# Shaping a nanobody to a Mammaliicoccus protein

The target is a staphylococcal protein from Mammaliicoccus, possibly just one domain of it. Its binding site is mostly helical and takes in a short loop.

Target sequence: MFNVVSNQLKQLILVSYYESLDTCAKQLDVKIKAMEEYILYLEQKRQNLFELIEKYTLELDNKYMDKIEDFKITYAKKLEDHDLVWLQKQINMLESDSAKIEETIKRTLDQIAHAVAERSMLTQMNSLL

Starting nanobody: QVQLQESGGGLVQAGGSLRLSCAASGTDIRKNFNGWYRQAPGKEREFVATIGILYGTRYADSVKGRFTISRDNAKNTVYLQMNSLKPEDTAVYYCAVIDRDDLGSLYWGQGTQVTVSS

A model of the two together, with the target as the first chain:
């Protein structure tokens, strides 16, 4: 009678709780996988930036050394050359972009760590029920 | 403030050797171009040697094979090893730094005298 209905209501509540936990776990699994794939993309982008920085640094080094060898440069307090300024500006922009990518990777790894911990908690809660 | 201090000059017989040092402060020599210039009495200051960001080196034709530029990043110091010295090498030798972040900025040391006797 009322006890039978009360037990049926308890079971419905437990089933609804299990389904809610399972939904959260699946959402976390999708989110973790998406963040891991995003890190792989960012790591490749960072590698491409390192290669460009190295290329431009070599070009800057060569052009600057040619300018220093010009004996007329020895009288100037400032060495102004549009190509040298442009190359240094490109290197600075690429280094800034690389730093932003490194910070984004760090933040994403922290988010993965929190999501993995949360996912582990859900597994533990299910095993206690 | 970038400051450069040359040392190691002096009087030497022709055929002898000297090593010049340039200690830098207020800058990191790893990030800059570093070089040596010299000025003989009554002449214009002339290029001697430079070392690049990636360790590439360039030398004036008059010193190629006799002089070697190097740096010690831990001591923030640039060196010029001068071998087989000739009387025409007699000059005041200046250390120079060109700031990579401000490519118009050229900094000089006070100079060190090198005198090569016959």

Both chains are numbered sequentially, without an antibody numbering scheme. All structures and outcomes here come from computation, and none is measured. Each design adds mutations to the template, the best binder so far.

## G52Q and I53V

Q: In CDR2, Gly52 grazes target Asp61 and Met65, while Ile53 rests on target Thr57 and hydrogen-bonds to Asp61 through its backbone. Do G52Q and I53V damage predicted binding?

A: They do; it suffers. No reliable pose emerges, so contacts cannot tell us why.

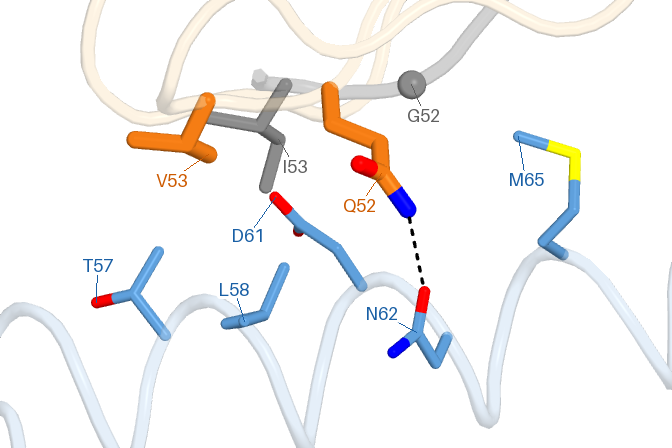
G52Q and I53V near target Thr57, Asp61 and Met65, with old side chains gray, new ones orange and target residues blue. These views use one predicted model apiece and draw its polar contacts as dashes; the discussion ignores those that don't recur across predictions.

## F33L

Q: Phe33 in CDR1 lies against target Asp61 and Tyr64. Up, down or flat: where does F33L send predicted binding?

A: Up. Leucine keeps both contacts and adds target Met65, while binder Arg58 gains a hydrogen bond to target Asn62. The smaller side chain may let the nanobody settle against the helix. This becomes the template.

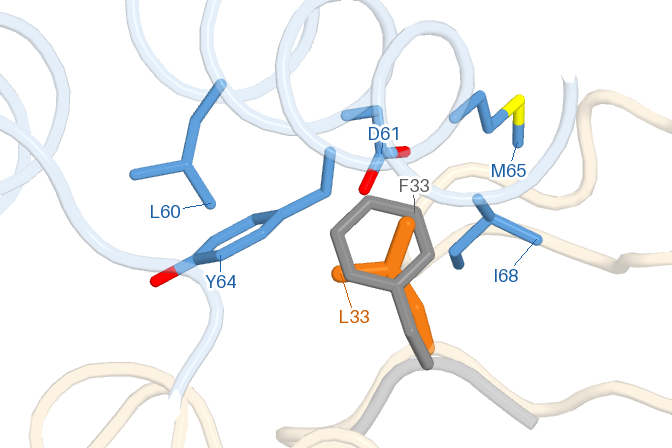
F33L near target Asp61, Tyr64 and Met65.

## R58L and G104Y

Q: Arg58 forms salt bridges with target Asp66 and Glu69, and Gly104 in CDR3 pairs its backbone with target Leu79. Do R58L and G104Y make a better or worse predicted binder?

A: A far worse one, without a credible pose. Losing the charge opposite two acids could matter, but the mutations cannot be separated.

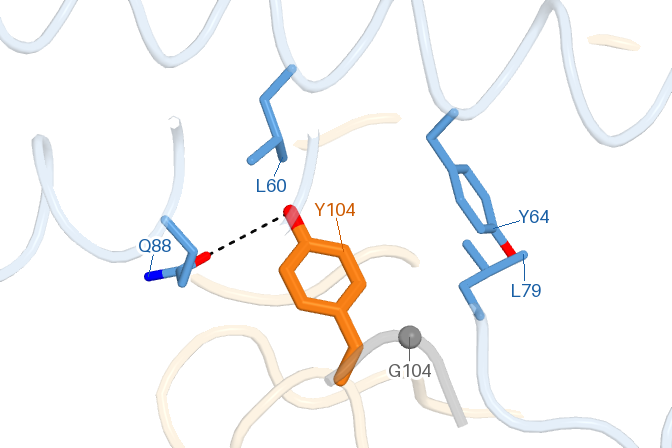
G104Y near target Tyr64, Leu79 and Gln88.

## I53Y and L54F

Q: Ile53 touches target Thr57 and Asp61, and Leu54 touches target Thr57 and Leu58. Do I53Y and L54F hurt predicted binding?

A: They do, badly, and placement becomes uncertain. Two rings may crowd the place where CDR2's backbone meets target Asp61.

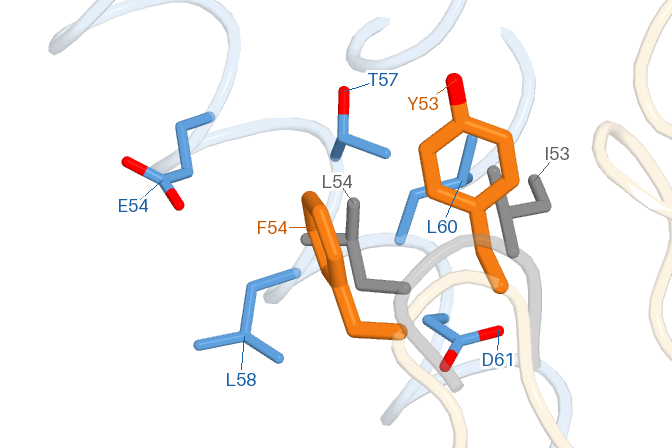
I53Y and L54F near target Thr57, Leu58 and Asp61.

## D101Q and L103W

Q: Asp101 only brushes target Gln88, and Leu103 skims target Tyr64, Lys78 and Glu80. With D101Q and L103W, is predicted binding up, down or flat?

A: Up. Tryptophan spreads over target Val85, Gln88 and Lys89, while glutamine makes only glancing contact. Added packing may help, as may removing an acid near target Glu95. Both mutations enter the template.

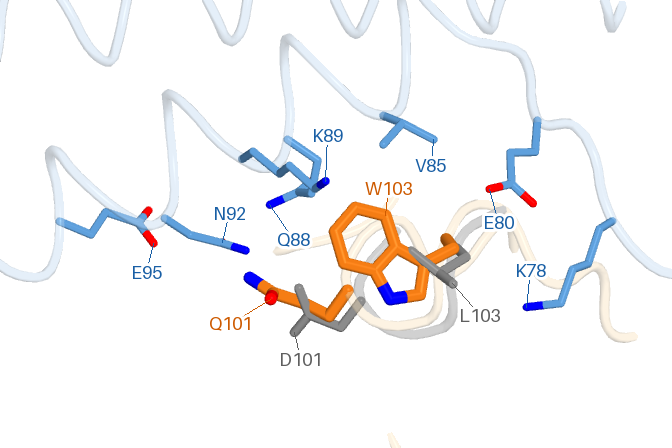
D101Q and L103W near target Val85, Gln88, Lys89 and Glu95.

## L54Y and G104S

Q: Leu54 sits on target Thr57 and Leu58, and Gly104's backbone now hydrogen-bonds to target Tyr64 and Leu79. Is the design with L54Y and G104S predicted to be better or worse?

A: Far worse, with no dependable pose. A ring at binder position 54 again accompanies a loss, though serine may share the blame.

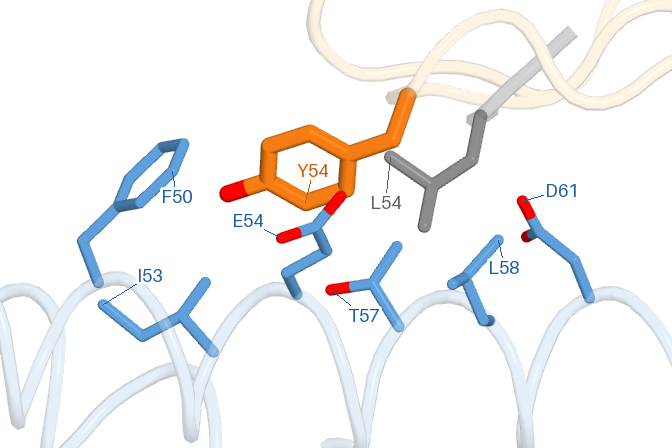
L54Y near target Thr57, Leu58 and Asp61.

## I51Q, L54D and G56P

Q: Ile51 and Gly56 scarcely reach target Met65, and Leu54's backbone bonds to target Asp61. Do I51Q, L54D and G56P damage predicted binding?

A: They do, severely, leaving no convincing pose. The new acid might repel target Asp61, or proline might distort CDR2.

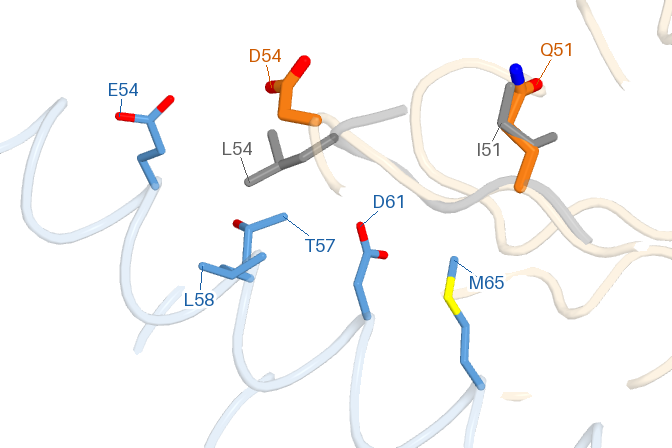
I51Q and L54D, laid onto the template's pose, near target Leu58, Asp61 and Met65.

## I53N, R100F and S105W

Q: Ile53 lies on target Thr57 and Asp61, Arg100 touches target Leu60 and hydrogen-bonds to Gln88, and Ser105 grazes target Lys77 and Lys78. Which way do I53N, R100F and S105W move predicted binding?

A: Sharply down. Phenylalanine meets target Leu60 and Tyr64, and tryptophan covers target Ala76 through Lys78. However, the Gln88 bond disappears, as does packing on target Asp61. The new contacts apparently cannot repay the losses.

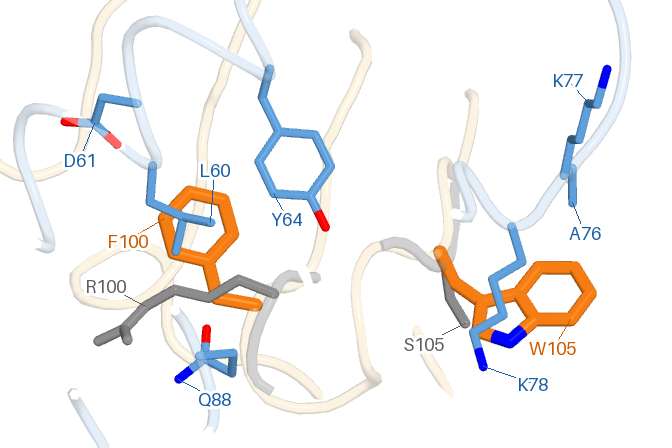
R100F and S105W near target Leu60, Tyr64, Lys78 and Gln88.

## T50I and G104N

Q: Thr50 rests on target Met65 and Ile68, and Gly104's backbone holds target Tyr64 and Leu79. Do T50I and G104N give a better or worse predicted binder?

A: A much worse one. Isoleucine keeps threonine's contacts, but asparagine reaches the backbone of target Leu79 with its side chain, replacing the backbone pairing. Binder Arg100 and Trp103 both lose contacts with target Gln88, suggesting that CDR3 shifts.

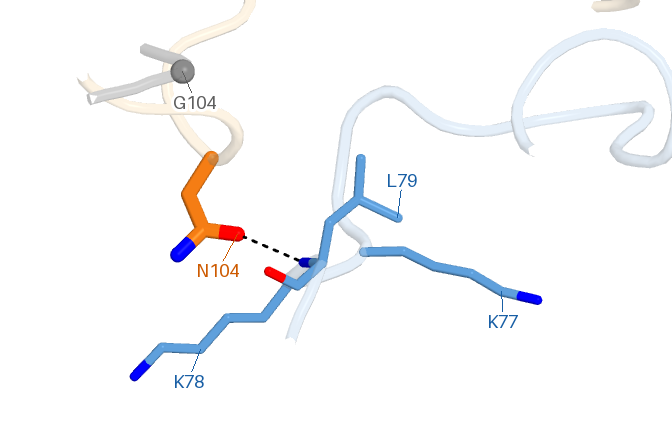
G104N, with the old binder laid onto the new pose, near target Lys77, Lys78 and Leu79.

## Q101T, D102E and G104D

Q: Gln101 brushes target Gln88, Asn92 and Glu95, while the backbones of Asp102 and Gly104 bond to target Lys78 and Leu79, respectively. Do Q101T, D102E and G104D harm predicted binding?

A: They do, greatly, and no trustworthy pose remains. A charge beside greasy target Leu79 is one possible cause.

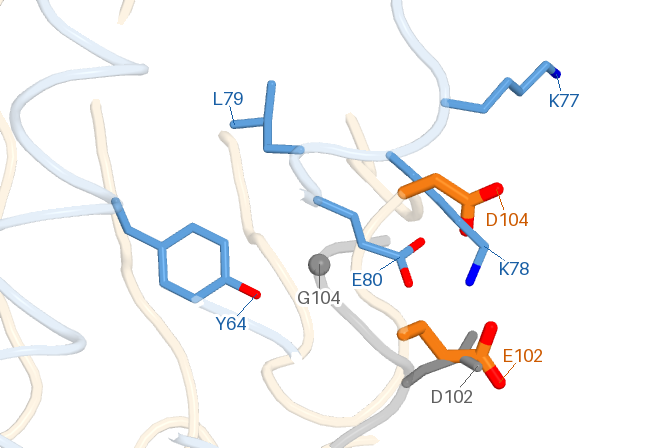
D102E and G104D, laid onto the template's pose, near target Lys78, Leu79 and Glu80.

## W103R

Q: Trp103 covers target Val85, Gln88 and Lys89. Up, down or flat: what is predicted for W103R?

A: Flat. Arginine instead lies against target Glu80 and pairs with its backbone, despite the like charge of target Lys78 nearby. One set of contacts seems to substitute for another. The template keeps tryptophan.

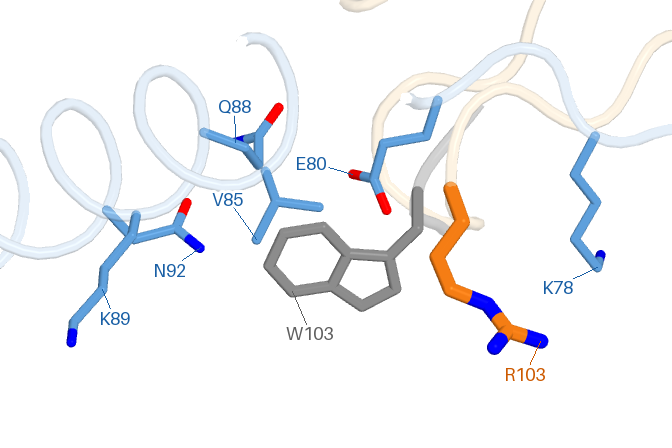
W103R near target Lys78, Glu80, Val85 and Lys89.

## L33F and R58K

Q: Leu33 touches target Asp61, Tyr64 and Met65, and Arg58 bonds to target Asn62, Asp66 and Glu69. Do L33F and R58K make the predicted binder better or worse?

A: Worse. Phenylalanine trades target Met65 for Leu60. Lysine bonds to the backbone of target Met65 but loses arginine's three polar links. Since leucine wins the earlier comparison at position 33, we cannot simply blame lysine.

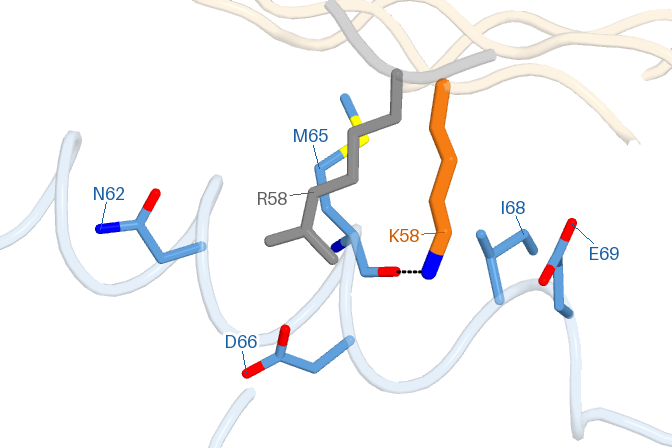
R58K near target Asn62, Met65, Asp66 and Glu69.

## L54I

Q: Leu54 contacts target Thr57 and Leu58, with a backbone bond to Asp61. Does L54I weaken predicted binding?

A: It does. Isoleucine keeps the bond but trades target Leu58 for Glu54. Branching next to the backbone may fit this spot poorly.

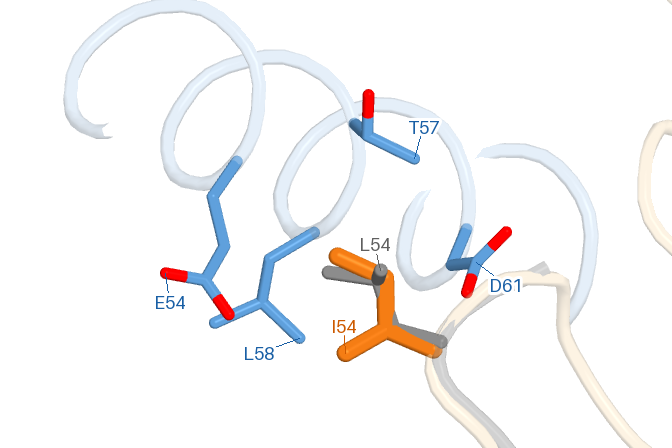
L54I near target Glu54, Thr57, Leu58 and Asp61.

## Q101I and G104Y

Q: Gln101 lightly touches target Gln88, Asn92 and Glu95, and Gly104 bonds to target Tyr64 and Leu79. With Q101I and G104Y, does predicted binding rise, fall or hold?

A: It falls steeply, with no reliable pose. Tyrosine at 104 now features in two losses, but never alone, so the cause stays open.

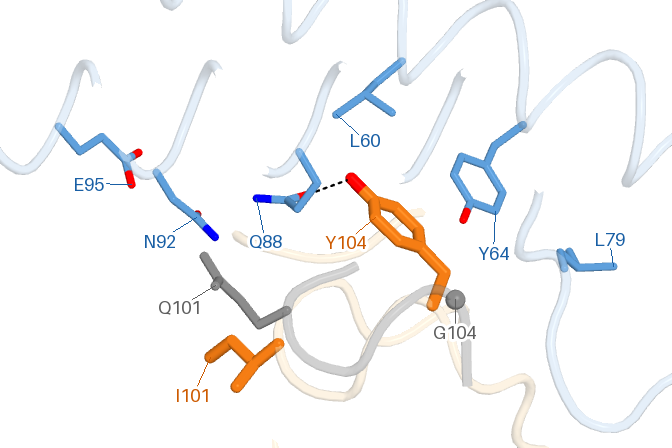
Q101I and G104Y near target Leu60, Leu79, Gln88 and Asn92.

## L54E, I98L and G104R

Q: Leu54 meets target Thr57 and Leu58, Ile98 meets target Tyr64 and Ile68, and Gly104 pairs with target Leu79. Better or worse: what is predicted for L54E, I98L and G104R?

A: Far worse, and the binder cannot be placed with confidence. Either new charge may be unwelcome beside a target leucine.

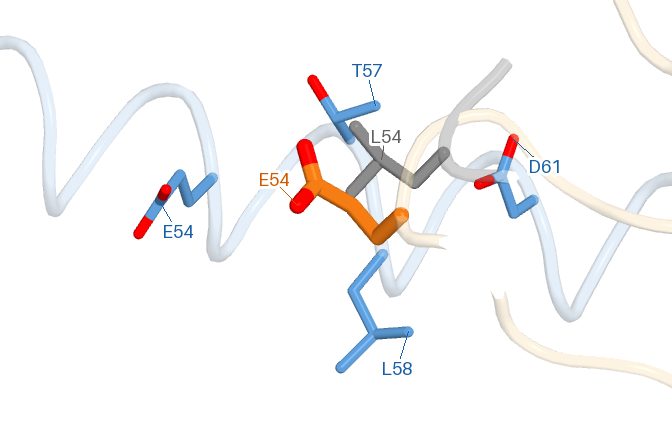
L54E near target Glu54, Leu58 and Asp61.

## G56S, G104F and L106I

Q: Gly56 grazes target Met65, while the backbones of Gly104 and Leu106 pair with target Leu79 and Lys77, respectively. Do G56S, G104F and L106I damage predicted binding?

A: They don't; it improves. Both pairings survive. Phenylalanine nestles among target Leu60, Leu79, Leu84, Val85 and Gln88, and isoleucine adds packing on target Ile73 and Lys77 through Leu79. Serine makes little contact. Filling a largely hydrophobic hollow probably helps, and tyrosine's hydroxyl might be hard to bury there, but no mutation is isolated. All three join the template.

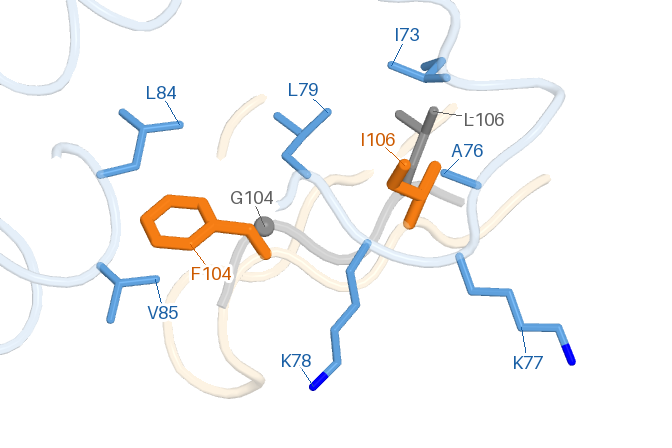
G104F and L106I near target Ile73, Leu79, Leu84 and Val85.

## L54S

Q: Leu54 still leans on target Thr57 and Leu58. Does L54S send predicted binding up, down or leave it flat?

A: Flat. Serine gives up that packing, keeps the backbone bond to target Asp61 and adds a side-chain bond to it, which may compensate. The template retains leucine.

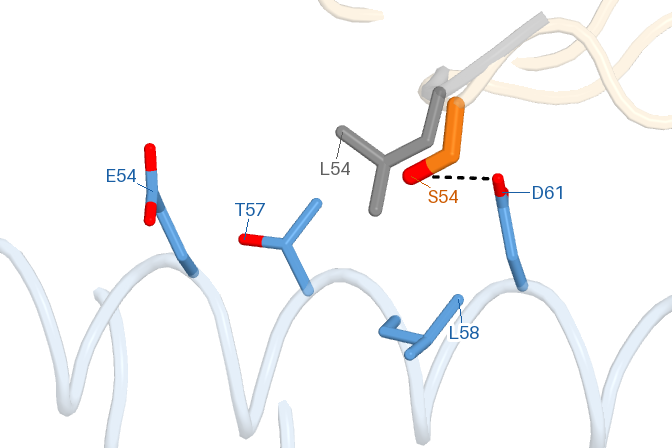
L54S near target Thr57, Leu58 and Asp61.

## Q101D, W103L and I106L

Q: Gln101 now hydrogen-bonds to target Asn92, Trp103 covers target Val85, Gln88 and Lys89, and Ile106 lines target Ile73 and Lys77 through Leu79. Do the reversions Q101D, W103L and I106L yield a better or worse predicted binder?

A: A far worse one. The Asn92 bond goes, Leu103 reaches only target Lys78 and Val85, and both Leu106 and Ile98 lose target Leu79. Phe104 remains, so it apparently needs support from its neighbors.

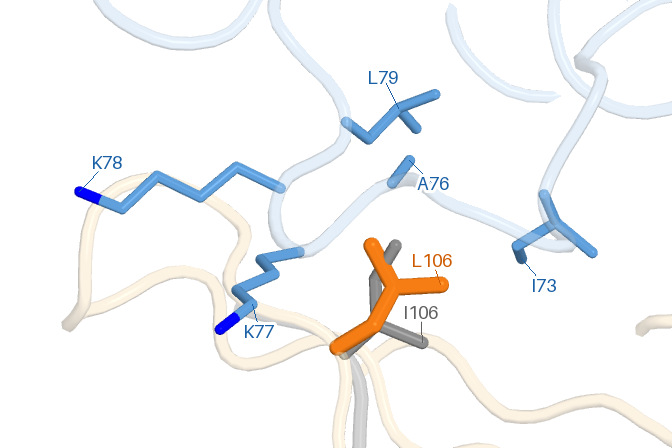
I106L near target Ile73, Lys77, Lys78 and Leu79.

## What the predictions favor

The best design carries F33L, G56S, D101Q, L103W, G104F and L106I. It is predicted to bind far better than the start, with moderate confidence in the modelled interface.

Final sequence: QVQLQESGGGLVQAGGSLRLSCAASGTDIRKNLNGWYRQAPGKEREFVATIGILYSTRYADSVKGRFTISRDNAKNTVYLQMNSLKPEDTAVYYCAVIDRQDWFSIYWGQGTQVTVSS

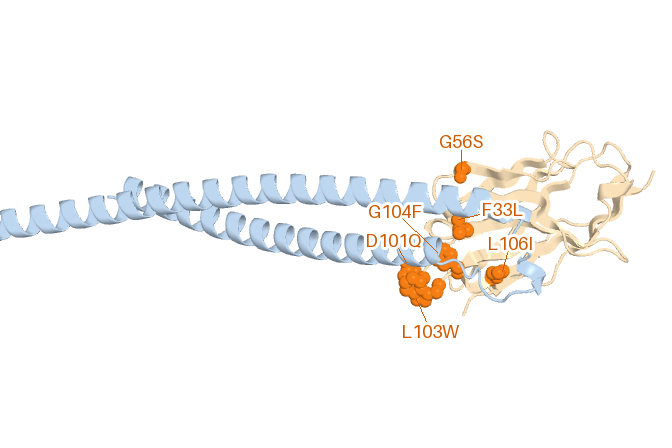
The final complex, with the target pale blue, the binder pale orange and side chains that differ from the start as orange spheres.

The predictions favor a CDR3 that pairs its backbone with target Lys77 and Leu79 and covers the adjoining hydrophobic surface. Phe104 and Ile106 do this together, supported by Ile98 and Trp103, although arginine serves comparably at 103 in an earlier template. Arg100 and Gln101 supply hydrogen bonds to target Gln88 and Asn92.

Along the helix bearing target Tyr64, leucine is preferred to phenylalanine at binder position 33. CDR2 keeps its backbone bonds to target Asp61, with Thr50 against target Tyr64, Met65 and Ile68, and Arg58 against Met65. Position 54 accepts leucine or a small hydrogen-bonding serine. Framework residues Tyr37, Glu44, Arg45, Phe47 and Trp108 cover the target from Ile68 to Tyr75.

Isoleucine at binder position 54 is disfavored on its own. Rings or acids there, and polar or charged side chains at 104, including tyrosine, are also best avoided, though the predictions against them come only from combined mutations.